Side-chain swaps in a minibinder against a CaMKII association-domain protein

The target is a calcium/calmodulin-dependent protein kinase II association-domain-containing protein from Pleocyemata, possibly just one domain of it.

Target sequence: MWYICLASHSVTNSYLFTARKQEIIKATEQLVDCINSGDFEGYTKICDTHLTSFEPEALGNLVEGLEFHKFYFDNVLGKNCKAINTMIMNPHVHLLGEDAACIAYIRLTQYMDKHGQAHTQQSEETRVWQRRDHKWQCMHFHRSGSPSSPFAMGTK

Starting minibinder, 71 residues: SSKKRELIEILNELLRDNGKTDEEVAAIALKLAEELFPDDKELADELIDIIREYPGNMRTAMNMIILVLQQ

Structure prediction before any mutation:
Amino acid sequence: MWYICLASHSVTNSYLFTARKQEIIKATEQLVDCINSGDFEGYTKICDTHLTSFEPEALGNLVEGLEFHKFYFDNVLGKNCKAINTMIMNPHVHLLGEDAACIAYIRLTQYMDKHGQAHTQQSEETRVWQRRDHKWQCMHFHRSGSPSSPFAMGTK
Amino acid sequence: SSKKRELIEILNELLRDNGKTDEEVAAIALKLAEELFPDDKELADELIDIIREYPGNMRTAMNMIILVLQQ
């Protein structure tokens, strides 16, 4: 009885850390699914209203709030390409206490261009999550694209 | 086009300029939308609409315009 209780406590602690990390991975998958399906309403339920981000389309300028993302959903997503599949690869979750987490991962998006050719786009992403009122919300993210040499970019 | 690239560069400079109000930035952006695209009324009107829809949030408006100009 006693050693079963001790073993149960140890397993329970490991299970809780694993389960919480899985919550963050699932939240990230849900957010990416909203992007891929063009579901801005769902996106706003997963993101804080004061979400901040760095992303390539803003050319190094900080994006604040959800209005830029609404514009992106309405005017950019799906116009020239159809997403076939999206995968989150090598996710690493840093638990920052009970109610915050940071996830880093590689996102691979398979899509078909307007000429019927299949492509894979890679981005590297870091997202900061906070739990409020029993819900995980994305507070900030940084999305980059394929690596490039800063010296090579200066030639254009 | 070179005019799109020129506007992007000016907007990026405006985003970094801490000395201008949203009203000052909006006035500059409106003037440039009309002056740089006299032969593309649809683009100019889209840019003007964005600027006028977000008068208290010119950082967001300029990020949207930069996105449009990259299309």
């Amino acid at each position: 009885m006693w050693y079963i209780c001790l073993a149960s406590h140890s397993v329970t602690n490991s299970y809780l850390f694993t389960a919480r990390k899985q919550e963050i991975i699932k939240a990230t998958e849900q957010l990416v699914d909203c992007i891929n399906s063009g579901d801005f309403e769902g996106y706003t339920k997963i993101c804080d209203t004061h979400l901040t981000s760095f992303e390539p389309e803003a050319l190094g300028n900080l994006v604040e709030g959800l209005e830029f993302h609404k514009f992106y959903f309405d005017n950019v997503l799906g116009k020239n390409c159809k997403a076939i599949n999206t995968m989150i690869m090598n996710p690493h979750v840093h638990l920052l206490g009970e109610d915050a987490a940071c996830i880093a991962y590689i996102r691979l998006t398979q899509y078909m261009d307007k000429h019927g050719q299949a492509h894979t786009q890679q981005s590297e992403e870091t997202r900061v999550w906070q739990r409020r009122d029993h819900k995980w919300q994305c507070m900030h993210f940084h999305r980059s694209g394929s690596p490039s040499s800063p010296f090579a970019m200066g030639t254009k | 086009s070179s005019k799109k690239r020129e506007l992007i560069e000016i907007l990026n400079e405006l985003l970094r300029d801490n000395g201008k109000t949203d009203e000052e930035v909006a006035a500059i952006a409106l003037k440039l939308a009309e002056e740089l695209f006299p032969d593309d009324k649809e683009l100019a009107d889209e840019l003007i609409d964005i600027i006028r829809e977000y008068p208290g949030n010119m950082r967001t408006a300029m990020n949207m315009i930069i996105l449009v100009l990259q299309q």

All structures and outcomes here come from computed predictions, not from measurements of binding.

1. T60N+M64I comes out behind the starting design in the prediction. Both swaps sit on binder helix 4. Thr60 rests against target Glu67, whereas Asn60 makes a hydrogen bond to the backbone of target Glu64 instead. Ile64 reaches the same target residues as Met64 (Glu67, Phe68 and Phe71), but binder Ile50 loses its contact with that last ring. The new bond may not make up for the lost packing, though the two swaps can't be judged separately. The starting design remains the parent, the best design so far, from which the next mutant is made.

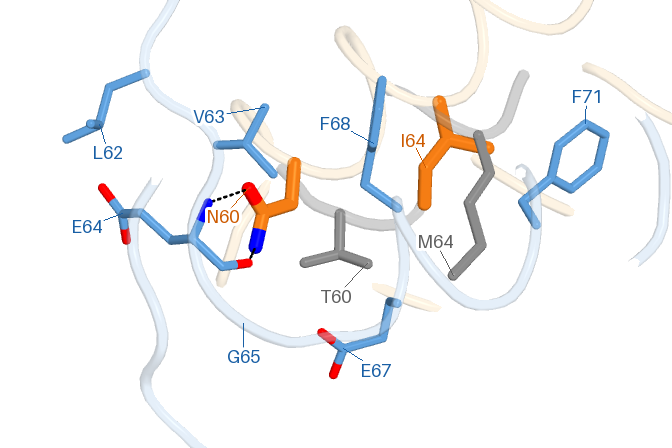
T60N+M64I near target Glu64, Glu67, Phe68 and Phe71, with old side chains in gray, new ones in orange and target residues in blue. The close-ups each come from a single predicted structure, whose polar contacts are dashed; the discussion ignores those that don't recur across predictions.

2. L67I falls behind the parent in the prediction. Leu67, on binder helix 4, nestles among target Glu57, Phe68, Phe71, Tyr72 and Val76. Isoleucine no longer reaches Tyr72, and the contacts of binder Leu15 with target Asn61 and binder Met64 with target Phe68 also go. Isoleucine is just as large but branches closer to the backbone, so this largely hydrophobic patch seems sensitive to shape.

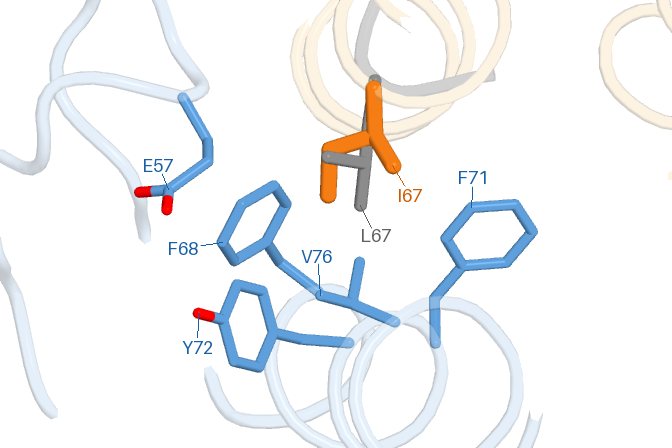
L67I among target Glu57, Phe68, Phe71, Tyr72 and Val76.

3. With I8F, the prediction puts the mutant behind. Ile8, on binder helix 1, only grazes target Leu59. The phenylalanine version can't be placed on the target reliably, so there are no new contacts to explain the result.

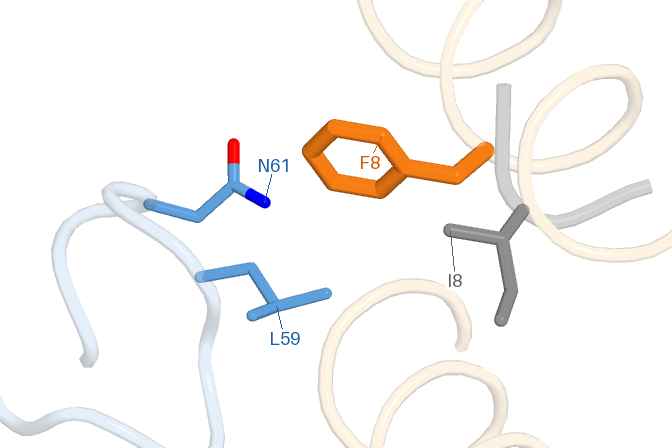
I8F beside target Leu59 and Asn61.

4. I50Y comes out far behind in the prediction. Ile50 extends from binder helix 3 to lie against target Phe71, and with tyrosine there the modelled complex becomes uncertain. A bulky ring with a polar hydroxyl may not fit where a compact aliphatic group does.

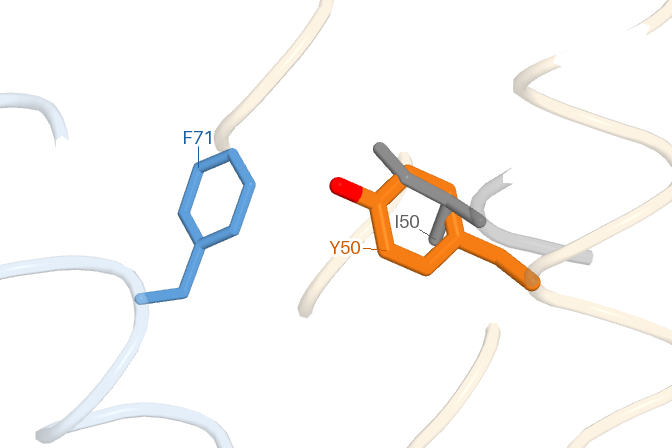
I50Y next to target Phe71.

5. N12Q+L47I comes out ahead in the prediction, and both swaps pass into the new parent. On binder helix 1, Asn12 hydrogen-bonds to target Asn61. Gln12, longer by a methylene, bonds to the backbone of target Leu59 and also leans on that loop residue. Binder position 47, in helix 3, has no consistent contact with the target as either leucine or isoleucine. Glutamine's reach is the more visible explanation, but an effect of Ile47 within the binder can't be excluded.

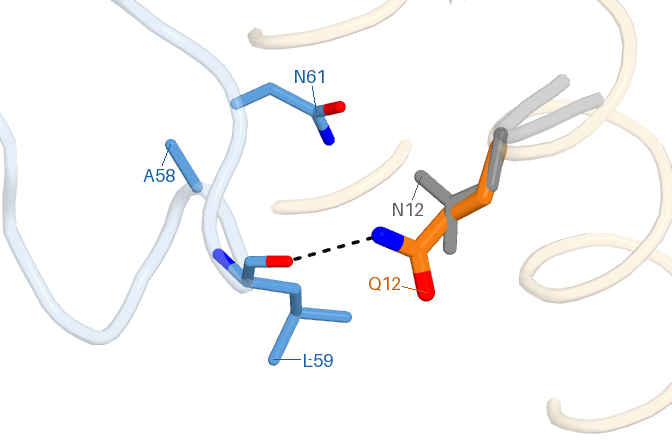
N12Q with target Ala58, Leu59 and Asn61.

6. N63D lands behind the new parent in the prediction. This residue on binder helix 4 sits against target Phe68 before and after, so the contacts alone don't account for the drop. The shape hardly changes, which suggests the cost lies in putting a negative charge beside a nonpolar ring, on a surface already rich in glutamates.

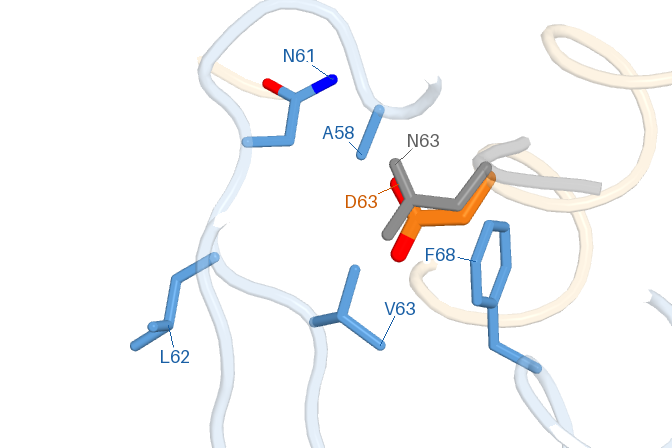
N63D facing target Asn61, Leu62, Val63 and Phe68.

7. For R59Y+L67Y, the prediction has the mutant far behind. On binder helix 4, Arg59 only brushes target Leu62 and Glu64, while Tyr59 lies against Leu62 and bonds to its backbone. Further along, Tyr67 keeps the leucine's contacts with target Glu57, Phe71 and Val76 but loses Phe68 and Tyr72. Poorer packing in the aromatic patch plausibly outweighs the added bond, although neither swap is tested alone.

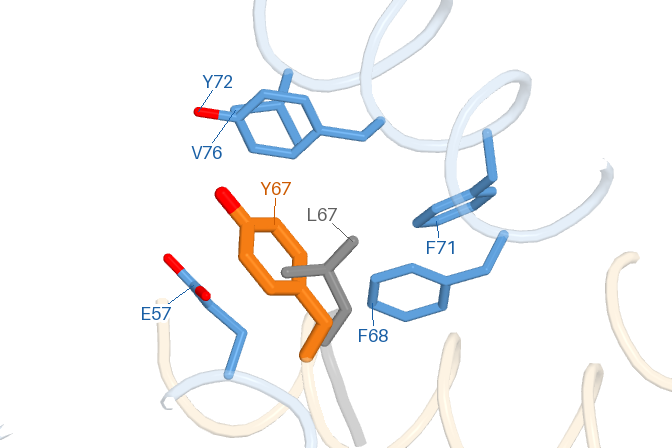
L67Y with target Glu57, Phe68, Phe71, Tyr72 and Val76.

8. Q70H+Q71I comes out about level in the prediction, so the parent stays. At the end of binder helix 4, Gln70 bonds to the backbone of target Glu57 and touches target Leu59. His70 holds no lasting contact, but the binder's last residue, which as glutamine just skims target Val76, now meets target Leu59 as isoleucine. Binder Gln12 moves its hydrogen bond from target Leu59 to Asn61. Binder Met62 picks up target Asn61 as binder Leu15 lets go of it, and binder Asn63 gains target Ala58. The gains and losses appear to cancel.

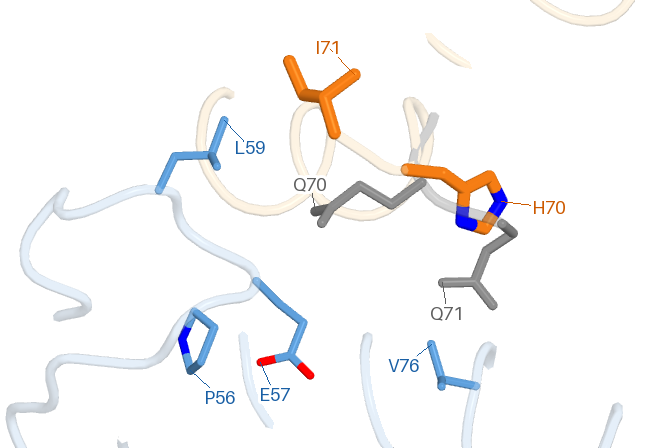
Q70H+Q71I near target Pro56, Glu57, Leu59 and Val76.

9. L15I+E46M ends up behind in the prediction. Binder residue 15, on helix 1, touches target Asn61 as either isomer, and binder residue 46, on helix 3, has no stable target contact in either form. Binder Gln12 even adds a hydrogen bond to target Asn61, so the contacts don't explain this one.

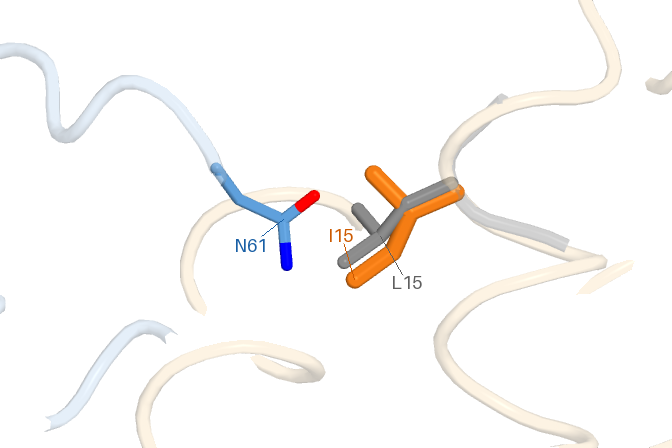
L15I beside target Asn61.

10. I50Q+T60Y finishes far behind in the prediction. In the parent, binder Ile50 presses on target Phe71, while binder Thr60 now only skirts target Glu64, Glu67 and Phe68. The mutant has no dependable placement. A polar amide replacing a hydrophobic contact could be responsible, as could a large ring at position 60, or both.

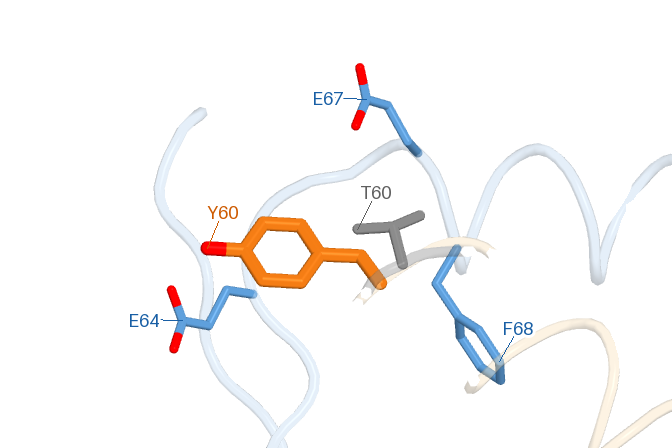
T60Y, with the mutant laid onto the parent's pose, near target Glu64, Glu67 and Phe68.

11. Combining N63S+V68A leaves the design far behind in the prediction. On binder helix 4, Asn63 covers target Phe68 and Val68 covers target Phe71. Both replacements are smaller and would presumably leave those rings less well covered, but the modelled arrangement is too uncertain to show that, or to say which swap matters more.

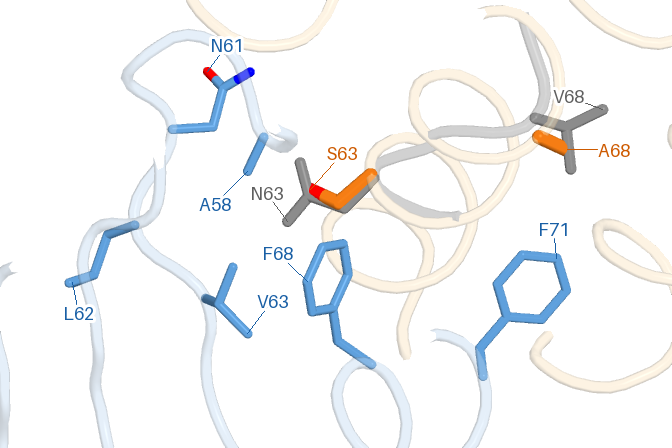
N63S+V68A with target Asn61, Val63, Phe68 and Phe71.

12. Q12N+L67I comes out far behind in the prediction. Back as asparagine, binder residue 12 gives up its backbone bond and packing at target Leu59 and returns to target Asn61. Binder Ile67 again misses target Tyr72. L67I alone cost less in mutant 2, which hints that Gln12 contributes, although the two comparisons have different parents.

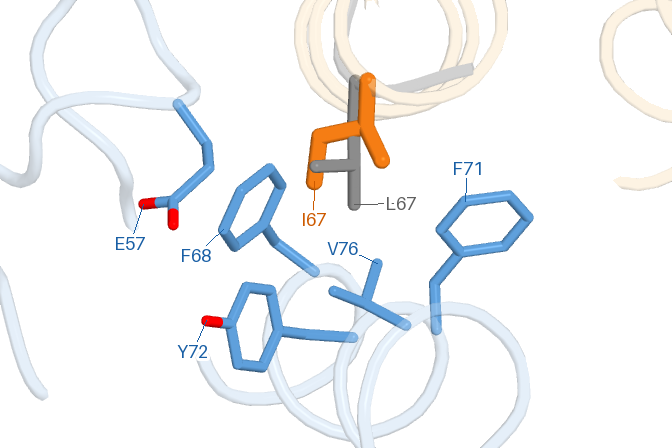
L67I surrounded by target Glu57, Phe68, Phe71, Tyr72 and Val76.

13. I66M moves ahead in the prediction and becomes the parent. Both side chains reach from binder helix 4 to target Leu59. Meanwhile, binder Gln12 gains a hydrogen bond to target Asn61, and binder Leu15 loses its contact with that residue. Being flexible and unbranched, methionine may let the binder settle more comfortably against this target loop.

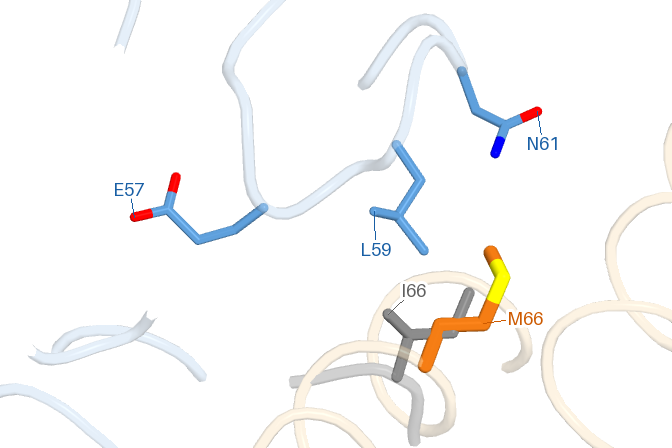
I66M alongside target Glu57, Leu59 and Asn61.

14. V68N drops far behind in the prediction. Binder Val68 offers target Phe71 a small hydrophobic surface, and with asparagine no trustworthy complex emerges. Burying an amide against the ring probably costs hydrogen bonds to water with little in return. Together with mutant 11, this suggests the position needs nonpolar bulk.

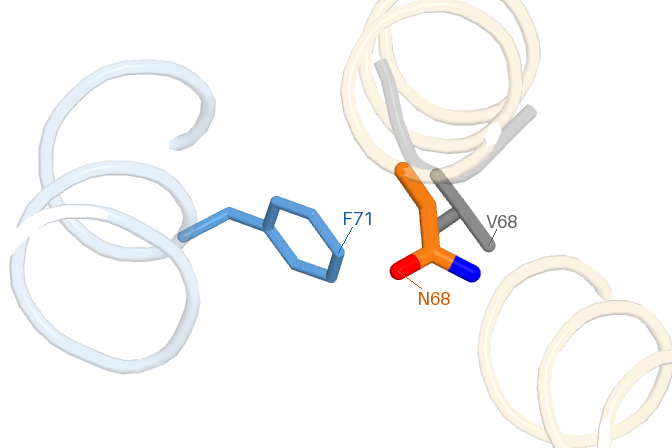
V68N next to target Phe71.

15. With Y54M, mutant and parent run roughly even in the prediction, and the swap isn't kept. This binder loop residue lies against target Glu67 either way. Binder Thr60 gains packing on target Glu67 and Phe68, while binder Asn57 loses a hydrogen bond to target Glu67. The tyrosine ring itself seems dispensable.

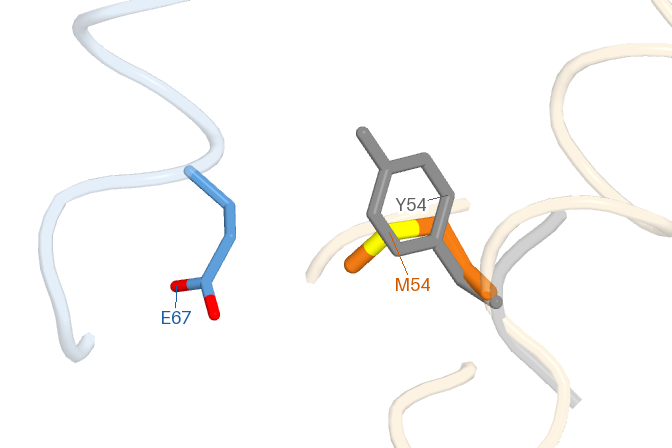
Y54M beside target Glu67.

16. M64L comes out behind in the prediction. Binder Met64 spans target Glu67, Phe68 and Phe71, whereas the shorter leucine touches only the rings. Binder Ile50 also loses target Phe71, and binder Asn57 loses its bond to target Glu67. There are gains: binder Leu15 meets target Asn61, binder Arg59 forms a salt bridge with target Glu64, and binder Asn63 bonds to the backbone of target Leu62. These apparently fail to compensate for what is lost along the target helix.

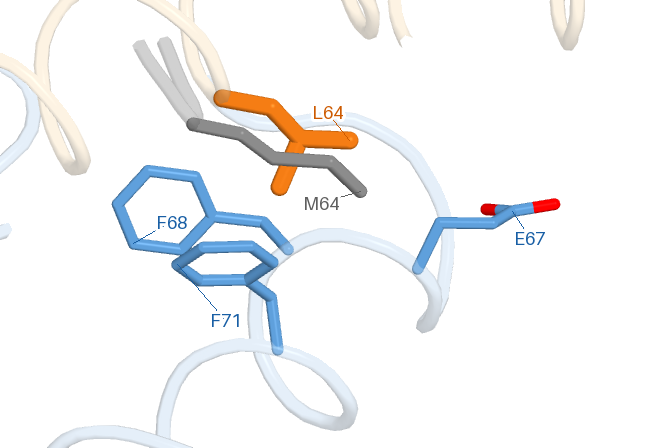
M64L facing target Glu67, Phe68 and Phe71.

17. L7M+N63L comes out far ahead in the prediction, and both swaps carry forward. Where binder Asn63 touches only target Phe68, Leu63 fits against target Asn61, Val63 and Phe68. Binder Arg59 gains a bond to the backbone of target Leu62 and a salt bridge with target Glu64, and binder Thr60 closes onto target Phe68. Binder residue 7, on helix 1, has no persistent target contact before or after. Hydrophobic filling at position 63 is the likeliest reason and agrees with the aspartate and serine mutants, though nothing separates it from L7M.

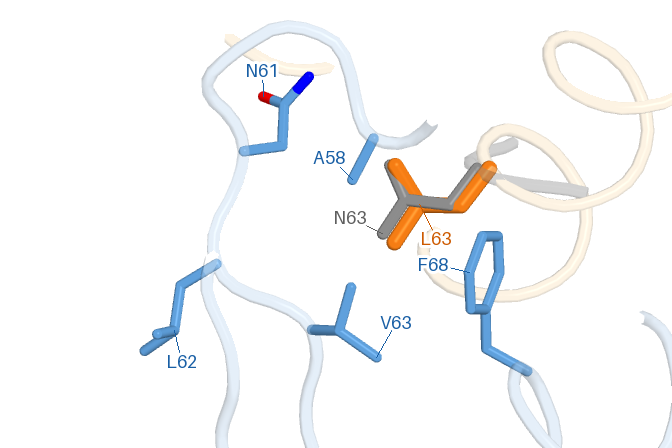
N63L among target Ala58, Asn61, Leu62, Val63 and Phe68.

18. M64L, now made on the parent carrying Leu63, again falls behind in the prediction. Leucine keeps target Phe68 and Phe71 but loses Glu67, and binder Thr60 slips off target Phe68. The missing Glu67 contact is common to both M64L mutants, pointing to methionine's length as useful here.

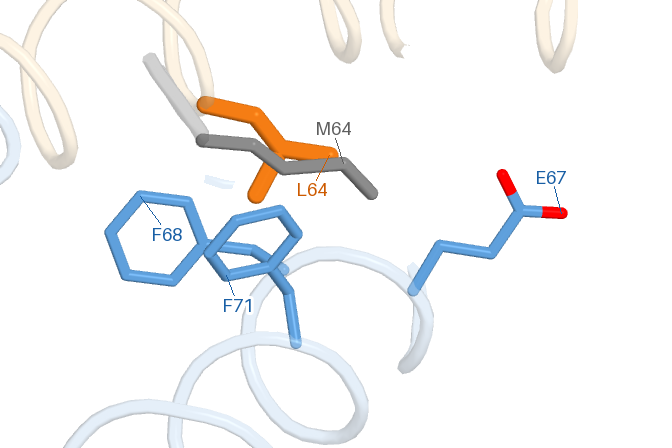
M64L with target Glu67, Phe68 and Phe71.

The best design overall is mutant 17, which carries L7M+N12Q+L47I+N63L+I66M. It comes out far ahead of the start in the prediction, and its interface is modelled with confidence.

Final sequence: SSKKREMIEILQELLRDNGKTDEEVAAIALKLAEELFPDDKELADEIIDIIREYPGNMRTAMLMIMLVLQQ

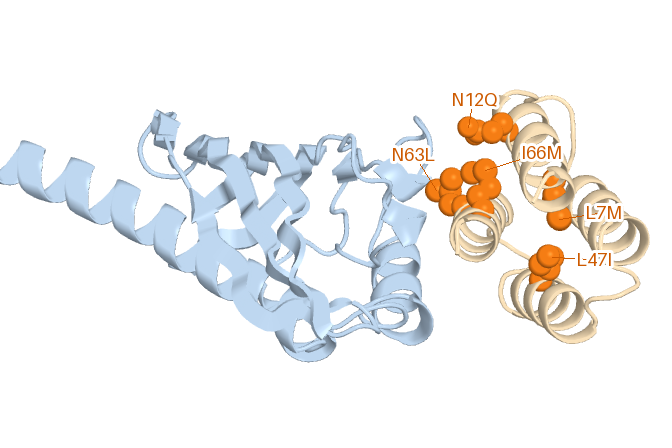
The whole final complex, with the target in pale blue, the binder in pale orange and the side chains that differ from the start as orange spheres.

Against this target, the predictions favor a binder helix that lays aliphatic side chains over target Phe68, Phe71 and Tyr72. On the binder, that means leucine at 67, methionine at 64 and probably leucine at 63, with Val68 and Ile50 flanking target Phe71. Shape matters as well as hydrophobicity, since even L67I and M64L fall behind.

Around that core, the predictions favor long, flexible side chains along the target stretch from Glu57 to Glu64. Binder Met66 covers target Leu59, and binder Gln12 bonds to the backbone of target Leu59 and to target Asn61. Binder Arg59 engages the backbone of target Leu62 and the charge of target Glu64, while binder Gln70 bonds to the backbone of target Glu57. Binder Tyr54, Asn57 and Thr60 gather around target Glu67. Binder positions 54, 70 and 71 show some tolerance for change.

The binder changes to avoid, going by the predictions, are a negative charge at 63, a polar residue at 68, an aromatic ring at 8 or 50, isoleucine at 67 and leucine at 64. Tyrosine at 60 or 67, glutamine at 50 and smaller residues at 63 or 68 also look unfavorable, though that evidence comes only from paired swaps.